Mutations in a nanobody against a Thermoprotei radical SAM protein

The starting design is a 113-residue nanobody that sits against loops and helices of a radical SAM core domain-containing protein from Thermoprotei. All structures and binding outcomes here come from prediction rather than measurement.

Target: MVSRDEYLLVGGWKEVSLVDVLGYSSFTLWLSRCNLRCPWCSNYSLATGRIGKKVKISEIVELVKEAEAFVDYFHVTGGEPTLQVKPLRRLLLRVKSETSLLLSVDTNATIPKAVEELVPILDHIAIDIKAPLSDPRKYAKATGMSERFMKYVLPRIKESVVIASAVPFLELRTTLVPGLISCVDVAKVVEELESLLPPVRGRLVYVVQQFIPYEGVEGPYSEAKATPAEYVKRCAEEVATCSSRFEIYYRTLEEGVQRVRPLKLDACHK

Starting design: QVQLQESGGGLVQPGGSLRLSCAASGTIFDLFGVGWYRQAPGKERELVASIISEDDAIYAESVEGRFTISRDNVKNTLYLQMNSLKPEDTAMYYCRDESRQSWGQGTQVTVSS

Predicted structure:
């Protein structure tokens, strides 16, 4: 019998998305299950595996072919796609060989071996950096895991980020989460990423994201207010003043995706 | 809600083997982020092994190659196979479900001649 390499656990898909690959359109596939339990996760039912069914790779390829004329990318997200790296890689190779679409994956970067297997065939990777990489306690709060667990996982995330820097388009993102992740944290993340990353030949983007209490958010953040859009914008502007390596963007419900340009390069304070 | 009970500890000679078990009741283990910690006398509790995907687990450097974590989803049980045991493996071993923030009561492993 053919193993799980012929199937993926799929939570759903969207034929045309304008929000998953920065500045581009995509056919977006959501894979089921995640290995983190972020308290603000907008896909919690996917993360826990309550939503998901086996779908043949051949069936997914046919859906993607039907959308090929309307989108730039085939994008895979969900819970955590790297949990299904073997069938995911087979799917990505099929789409690469049978369409003209660029290939993209979202990841929490906790599995460097999976990232290494995907990078050679991907055109874009987006990595969510949940908190400063030097702060296991805050990363633990941001991911719903213990500090001790995150002390072991953070080196893996750093390794994954370095591996992913070889991709033509690297997008790194942090969500400003009320009461948990502030602009001080985002500034620290950017500083740490600039120190961590080797020279990058391709496009390098950092996105400051608004937390939005979408319908899929469960638990304590289901009733939280969205991060104020003005705070998100100001945070991105501050980060852009101090960053020399990233194209800096912010994303809010109110304004969509906006580039912040360092037209006035003041000295970085502190 | 989840209650974790470890078993399988004991006294063993250096080079020996033990298999620890952790049974969960009240609810099932989370899909991932389930594992084993240990605490030696006078030391802080440290990660030993944790399942991070169906095909991958994290191991502390001191146990890699000697210990194997596994699970049985039908029995809702987590295992730690410990081979080539050394005196420095002596500790109280705890089962952990990270996202549910649950600990077991612990099982003592003592490696001595």
């Amino acid at each position: 019998m053919v193993s799980r390499d012929e199937y993926l656990l799929v939570g759903g898909w969207k034929e045309v998305s304008l929000v998953d690959v920065l500045g581009y359109s995509s056919f977006t596939l959501w894979l089921s299950r995640c290995n983190l339990r972020c308290p603000w996760c907008s896909n919690y039912s996917l993360a826990t595996g309550r939503i998901g069914k086996k779908v043949k790779i051949s069936e997914i390829v046919e859906l993607v072919k039907e959308a090929e004329a309307f989108v730039d990318y085939f994008h895979v997200t969900g819970g955590e796609p790297t949990l299904q790296v073997k069938p995911l890689r087979r799917l990505l190779l099929r789409v690469k060989s049978e369409t003209s679409l660029l290939l993209s994956v979202d990841t929490n970067a906790t599995i460097p071996k999976a990232v290494e297997e995907l990078v050679p065939i991907l055109d874009h990777i987006a990595i969510d950096i949940k908190a400063p990489l030097s702060d296991p306690r805050k990363y633990a709060k941001a991911t719903g895991m213990s500090e001790r667990f995150m002390k072991y996982v953070l080196p893996r995330i750093k390794e994954s980020v370095v591996i992913a820097s070889a991709v033509p388009f690297l997008e790194l993102r942090t969500t400003l989460v009320p009461g948990l992740i502030s602009c001080v944290d985002v500034a620290k993340v950017v500083e740490e990423l600039e120190s961590l990353l080797p020279p990058v030949r391709g496009r390098l983007v950092y996105v400051v994201q608004q937390f939005i209490p979408y319908e899929g958010v469960e638990g304590p953040y289901s009733e939280a207010k969205a991060t104020p859009a003005e705070y998100v914008k100001r945070c991105a502007e501050e980060v852009a003043t101090c960053s020399s390596r990233f194209e800096i963007y912010y994303r809010t419900l109110e304004e969509g995706v906006q580039r912040v340009r360092p037209l006035k390069l003041d000295a970085c304070h502190k | 809600q989840v209650q974790l009970q470890e078993s399988g500890g004991g006294l063993v000679q250096p080079g020996g083997s033990l298999r620890l078990s952790c049974a969960a009741s009240g609810t099932i283990f989370d899909l991932f982020g389930v594992g084993w910690y240990r605490q030696a006398p006078g030391k802080e509790r440290e990660l030993v092994a944790s399942i991070i995907s169906e095909d991958d687990a994290i191991y502390a450097e001191s146990v890699e190659g000697r210990f194997t974590i596994s699970r049985d989803n039908v029995k809702n049980t987590l295992y730690l196979q410990m081979n080539s045991l050394k005196p420095e493996d002596t500790a109280m071993y705890y089962c952990r479900d990270e996202s549910r923030q649950s600990w077991g009561q612990g099982t003592q492993v003592t490696v001595s001649s």

Numbering is sequential along each chain, not by an antibody scheme. The binder's CDR1 lies against target Arg33, Asn35, Arg37, Thr48 and Leu83. Its CDR2, CDR3 and framework gather around target Met145, Ser146 and the helix carrying Arg148, Phe149, Tyr152 and Arg156. Each round mutates the reference, the best design so far.

Round 1 tests S99R in CDR3, where the binder's serine rests against target Arg37. Predicted affinity goes up, and the variant becomes the reference. Arg99 hydrogen-bonds to the backbone of target Cys34 and lies along Asn35, Arg37 and Met145. Its reach apparently outweighs both the like charge of target Arg37 and the loss of that residue's salt bridge to binder Asp30.

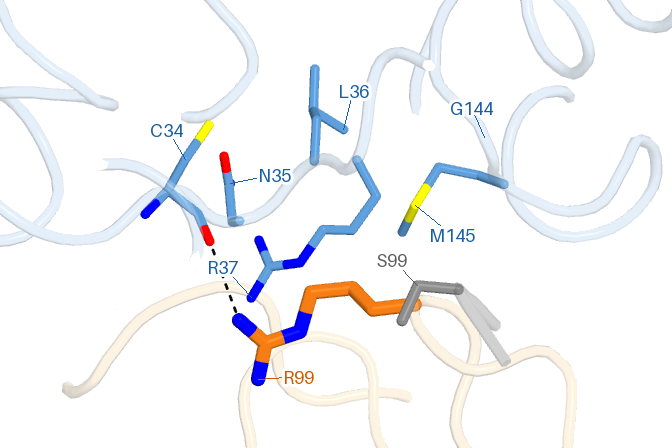
S99R near target Cys34, Asn35, Arg37 and Met145, with the old side chain gray, the new one orange and target residues blue. These views use one predicted model apiece and draw its polar contacts as dashes; the text counts only contacts that most of the models share.

Round 2 makes I58N/Y59F in CDR2. Binder Ile58 contacts target Phe149, Tyr152 and Arg156, while binder Tyr59 only grazes Tyr152. Engagement will likely be severely impaired, and the reference stands. No reliable pose emerges. A polar asparagine plausibly suits this aromatic patch poorly, though the mutations are not tested separately.

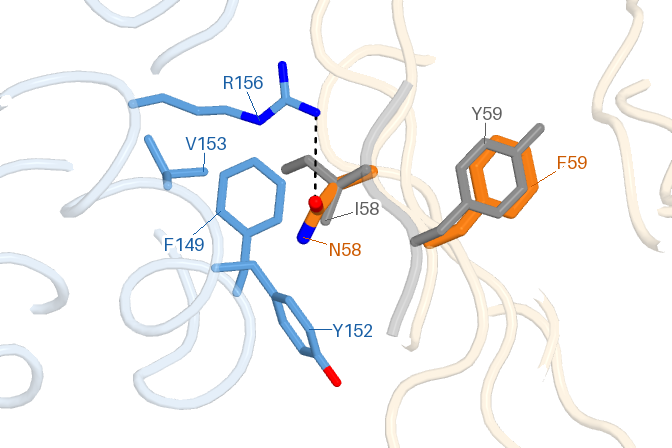
I58N/Y59F near target Phe149, Tyr152 and Arg156.

Round 3 tests E98W. The binder's glutamate hydrogen-bonds to the side chain and backbone of target Ser146 and touches Phe149. The modelled hold loosens greatly, and the mutation is dropped. The binder has no dependable placement, probably because tryptophan is bulky and cannot accept those hydrogen bonds.

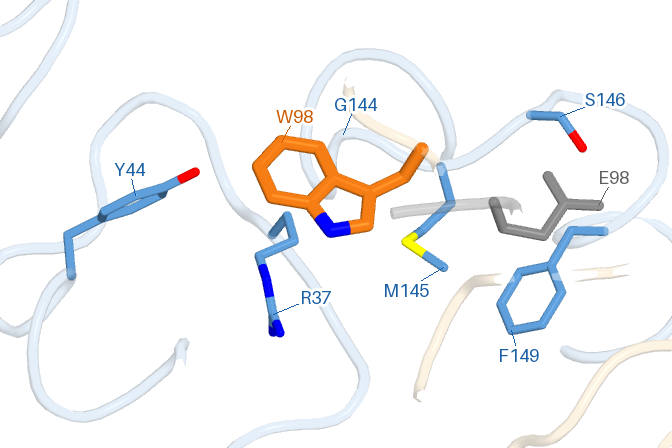
E98W near target Met145, Ser146 and Phe149.

Round 4 combines G33A/I52L. Binder Gly33 in CDR1 has no stable contact, and binder Ile52 meets target Phe149 and Arg156. The variant is predicted to bind far better and becomes the reference. Ala33 now touches target Phe149, perhaps filling a small gap. Leu52 keeps the isoleucine's contacts and makes a backbone hydrogen bond to target Asn35, while binder Phe29 gains target Gly49 and Arg50.

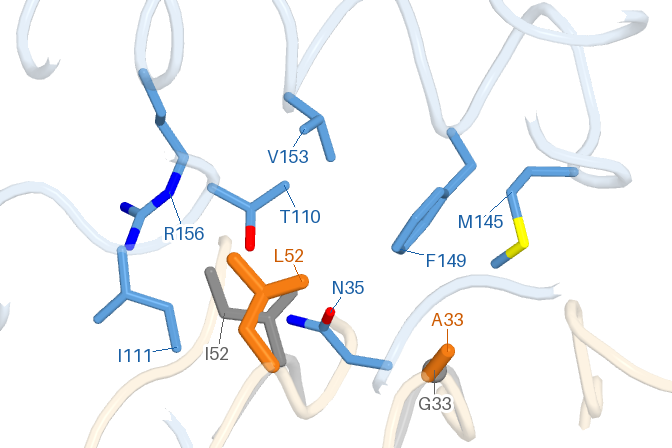
G33A/I52L near target Asn35, Phe149 and Arg156.

Round 5 applies L52I, reverting the binder leucine that contacts target Asn35, Phe149 and Arg156. Predicted affinity stays about the same, and the reference keeps leucine. Ile52 retains only the backbone bond to Asn35. Since either isomer serves, the preceding gain appears to belong to G33A.

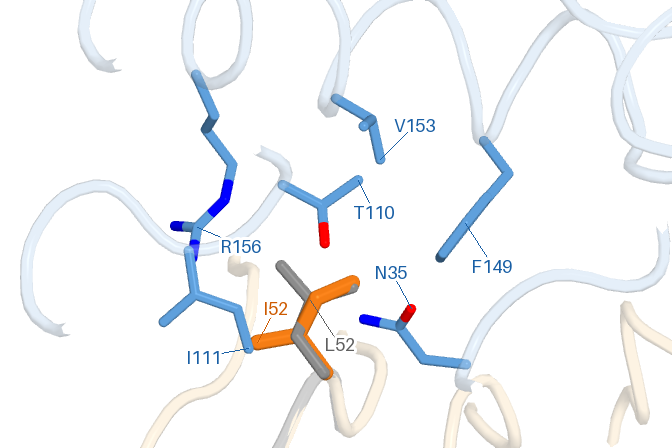
L52I near target Asn35, Phe149 and Arg156.

Round 6 makes D30E/F32L in CDR1. Binder Asp30 forms a salt bridge with target Arg33, and binder Phe32 covers target Asn35 and Leu83. Engagement will likely be impaired, so neither is kept. Glu30 preserves the bridge, but Leu32 reaches only Leu83. The missing ring may be responsible, although binder Phe29, Ser50 and Ser53 also lose contacts.

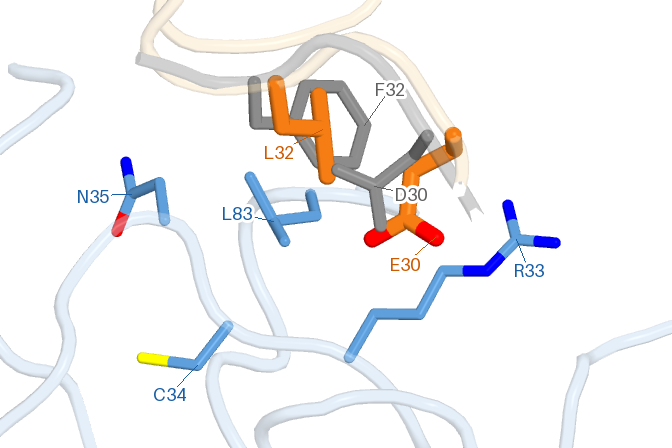
D30E/F32L near target Arg33, Asn35 and Leu83.

Round 7 tests L52I/A57S/Q101N. Binder Leu52 contacts target Asn35, Phe149 and Arg156, while binder Ala57 and Gln101 just brush target Arg156 and Gly144, respectively. The computed hold loosens sharply, leaving the reference in place. Ile52 trades Arg156 for target Ile111, Ser57 and Asn101 make no lasting contact, and binder Asp55 loses a salt bridge to target Lys86. These modest shifts do not readily explain so large a drop.

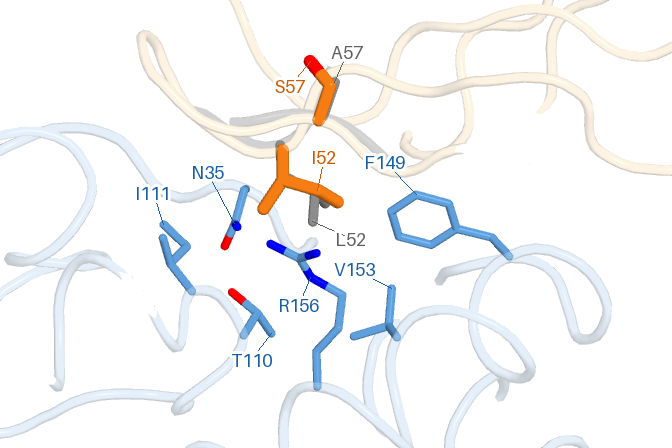
L52I and A57S near target Ile111, Phe149 and Arg156.

Round 8 makes E98R/R99Q. Binder Glu98 bonds to target Ser146, and binder Arg99 spans target Cys34 through Arg37 and Met145. The variant is predicted to bind far worse and is discarded. No credible pose is found. The pair removes a hydrogen-bond acceptor and shortens the neighboring side chain, so both CDR3 anchors may suffer.

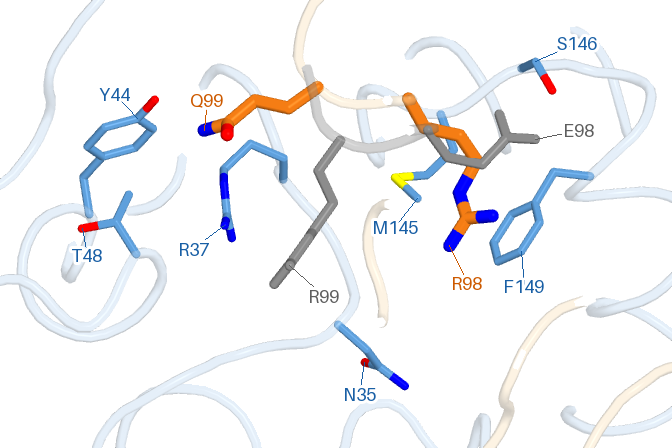
E98R/R99Q laid onto the reference pose, near target Asn35, Arg37, Met145 and Ser146.

Round 9 combines F32L/L52F. Binder Phe32 touches target Asn35 and Leu83, and binder Leu52 touches Asn35, Phe149 and Arg156. Predicted affinity goes down, and the reference stands. Phe52 reaches target Thr110, Ile111, Phe149 and Val153 but lacks the backbone bond to Asn35, and Leu32 again misses Asn35. Losing both links to that residue may outweigh the added packing.

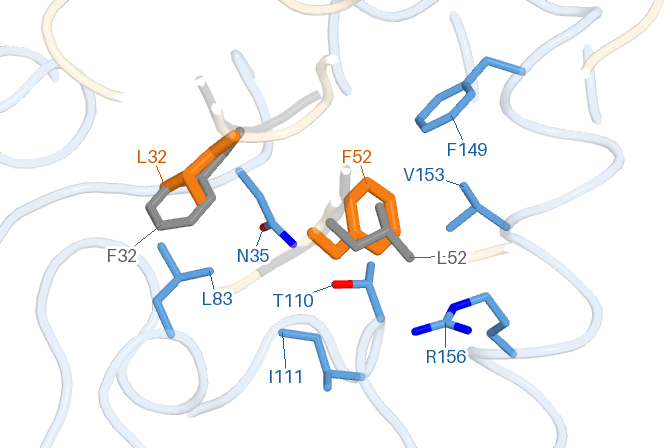
F32L/L52F near target Asn35, Leu83, Ile111 and Phe149.

Round 10 tests L52I/S53G/Q101N. Binder Leu52 has the same partners as before, Ser53 rests on target Ile111, and Gln101 skims target Gly144. Engagement will likely be enhanced, and this variant becomes the reference. Ile52 keeps the Asn35 bond and meets Ile111 and Phe149, Gly53 only grazes the target, and Asn101 has no stable contact. Glycine may let CDR2 settle better. Round 7 shares the other two mutations, which suggests that S53G helps, A57S hurts, or both.

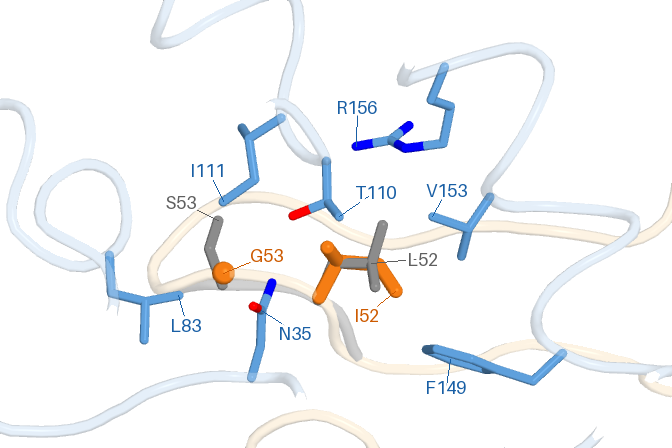
L52I and S53G near target Asn35, Leu83, Ile111 and Phe149.

Round 11 makes D30Y/S50D. Binder Asp30 pairs with target Arg33, and binder Ser50 lies against target Phe149. The modelled hold loosens greatly, so neither is carried forward. Tyr30 touches target Arg33 and Gly49 and bonds to the Thr48 backbone, but the salt bridge and binder Phe29's contacts disappear. Asp50 also puts a charge against Phe149, which may be costly.

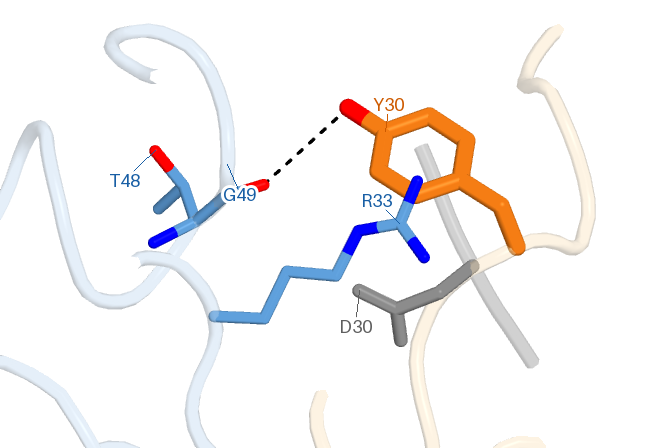
D30Y near target Arg33, Thr48 and Gly49.

Round 12 tests D56W/R99W. Binder Asp56 touches target Ile111 and forms a salt bridge with Arg156, while binder Arg99 lines the target's Cys34 loop. The variant is predicted to bind far worse, and the reference stays. Its pose is uncertain. Two bulky rings replace charged side chains, presumably sacrificing their polar bonds.

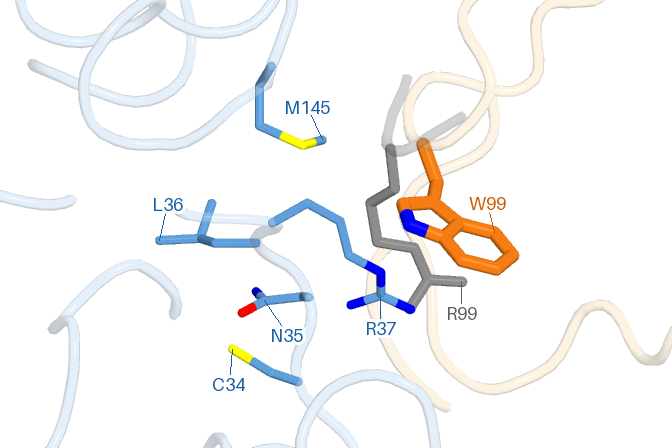
R99W near target Cys34, Asn35, Arg37 and Met145.

Round 13 combines A33F/R99S. Binder Ala33 touches target Phe149, and binder Arg99 bonds to the target Cys34 backbone. Predicted affinity goes down steeply, and both are dropped. Phe33 contacts target Asn35, Thr110, Met145, Phe149 and Val153, Ser99 keeps only a bond to the Asn35 backbone, and binder Phe29 loses its contacts. Serine was already less favorable in round 1, and the large ring may additionally displace CDR1.

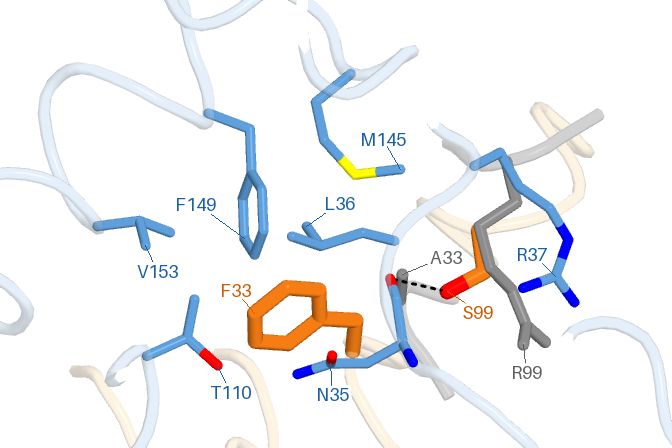
A33F/R99S near target Asn35, Arg37, Met145 and Phe149.

Round 14 tests F29Q. The binder's phenylalanine lies on target Gly49 and Arg50 and makes a backbone hydrogen bond to Arg33. Engagement will likely be about preserved, and the reference is retained. Gln29 only brushes target Arg33 and Thr48, while binder Ile52 gains target Val153. The ring therefore seems dispensable, so its lost contacts probably do not explain earlier declines.

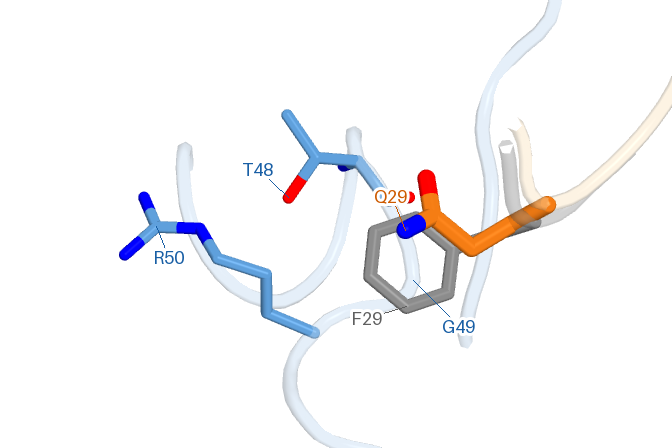
F29Q near target Thr48, Gly49 and Arg50.

The best design is the round 10 variant, carrying G33A/S53G/S99R/Q101N. Its interface is confidently modelled, and it is predicted to bind far better than the start.

Final design: QVQLQESGGGLVQPGGSLRLSCAASGTIFDLFAVGWYRQAPGKERELVASIIGEDDAIYAESVEGRFTISRDNVKNTLYLQMNSLKPEDTAMYYCRDERRNSWGQGTQVTVSS

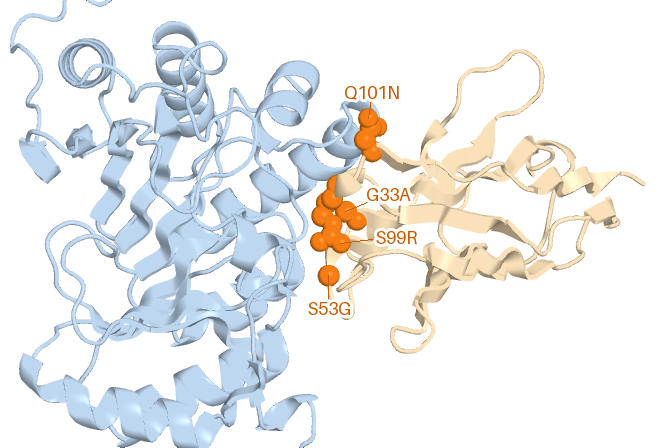
The final complex, with the target pale blue, the binder pale orange and side chains that differ from the start as orange spheres.

The predictions favor a binder that surrounds target Phe149 with modest nonpolar side chains: alanine at 33, isoleucine or leucine at 52, and isoleucine at 58. In CDR3 they favor Glu98 accepting hydrogen bonds from target Ser146 and a long Arg99 reaching the Cys34 backbone. Binder Tyr37, Glu44, Arg45 and Leu47 add framework contacts along the target, although they go untested.

Evidence from combined mutations, which is less certain, favors binder Phe32 over target Asn35, acidic residues at 30 and 56 facing target Arg33 and Arg156, and Gly53 and Ala57 in CDR2. Binder position 29 tolerates glutamine. The predictions argue against tryptophan at 98 and, more tentatively, against large rings at 33, 52, 56 or 99 and a charge or polar amide beside target Phe149 at binder positions 50 or 58.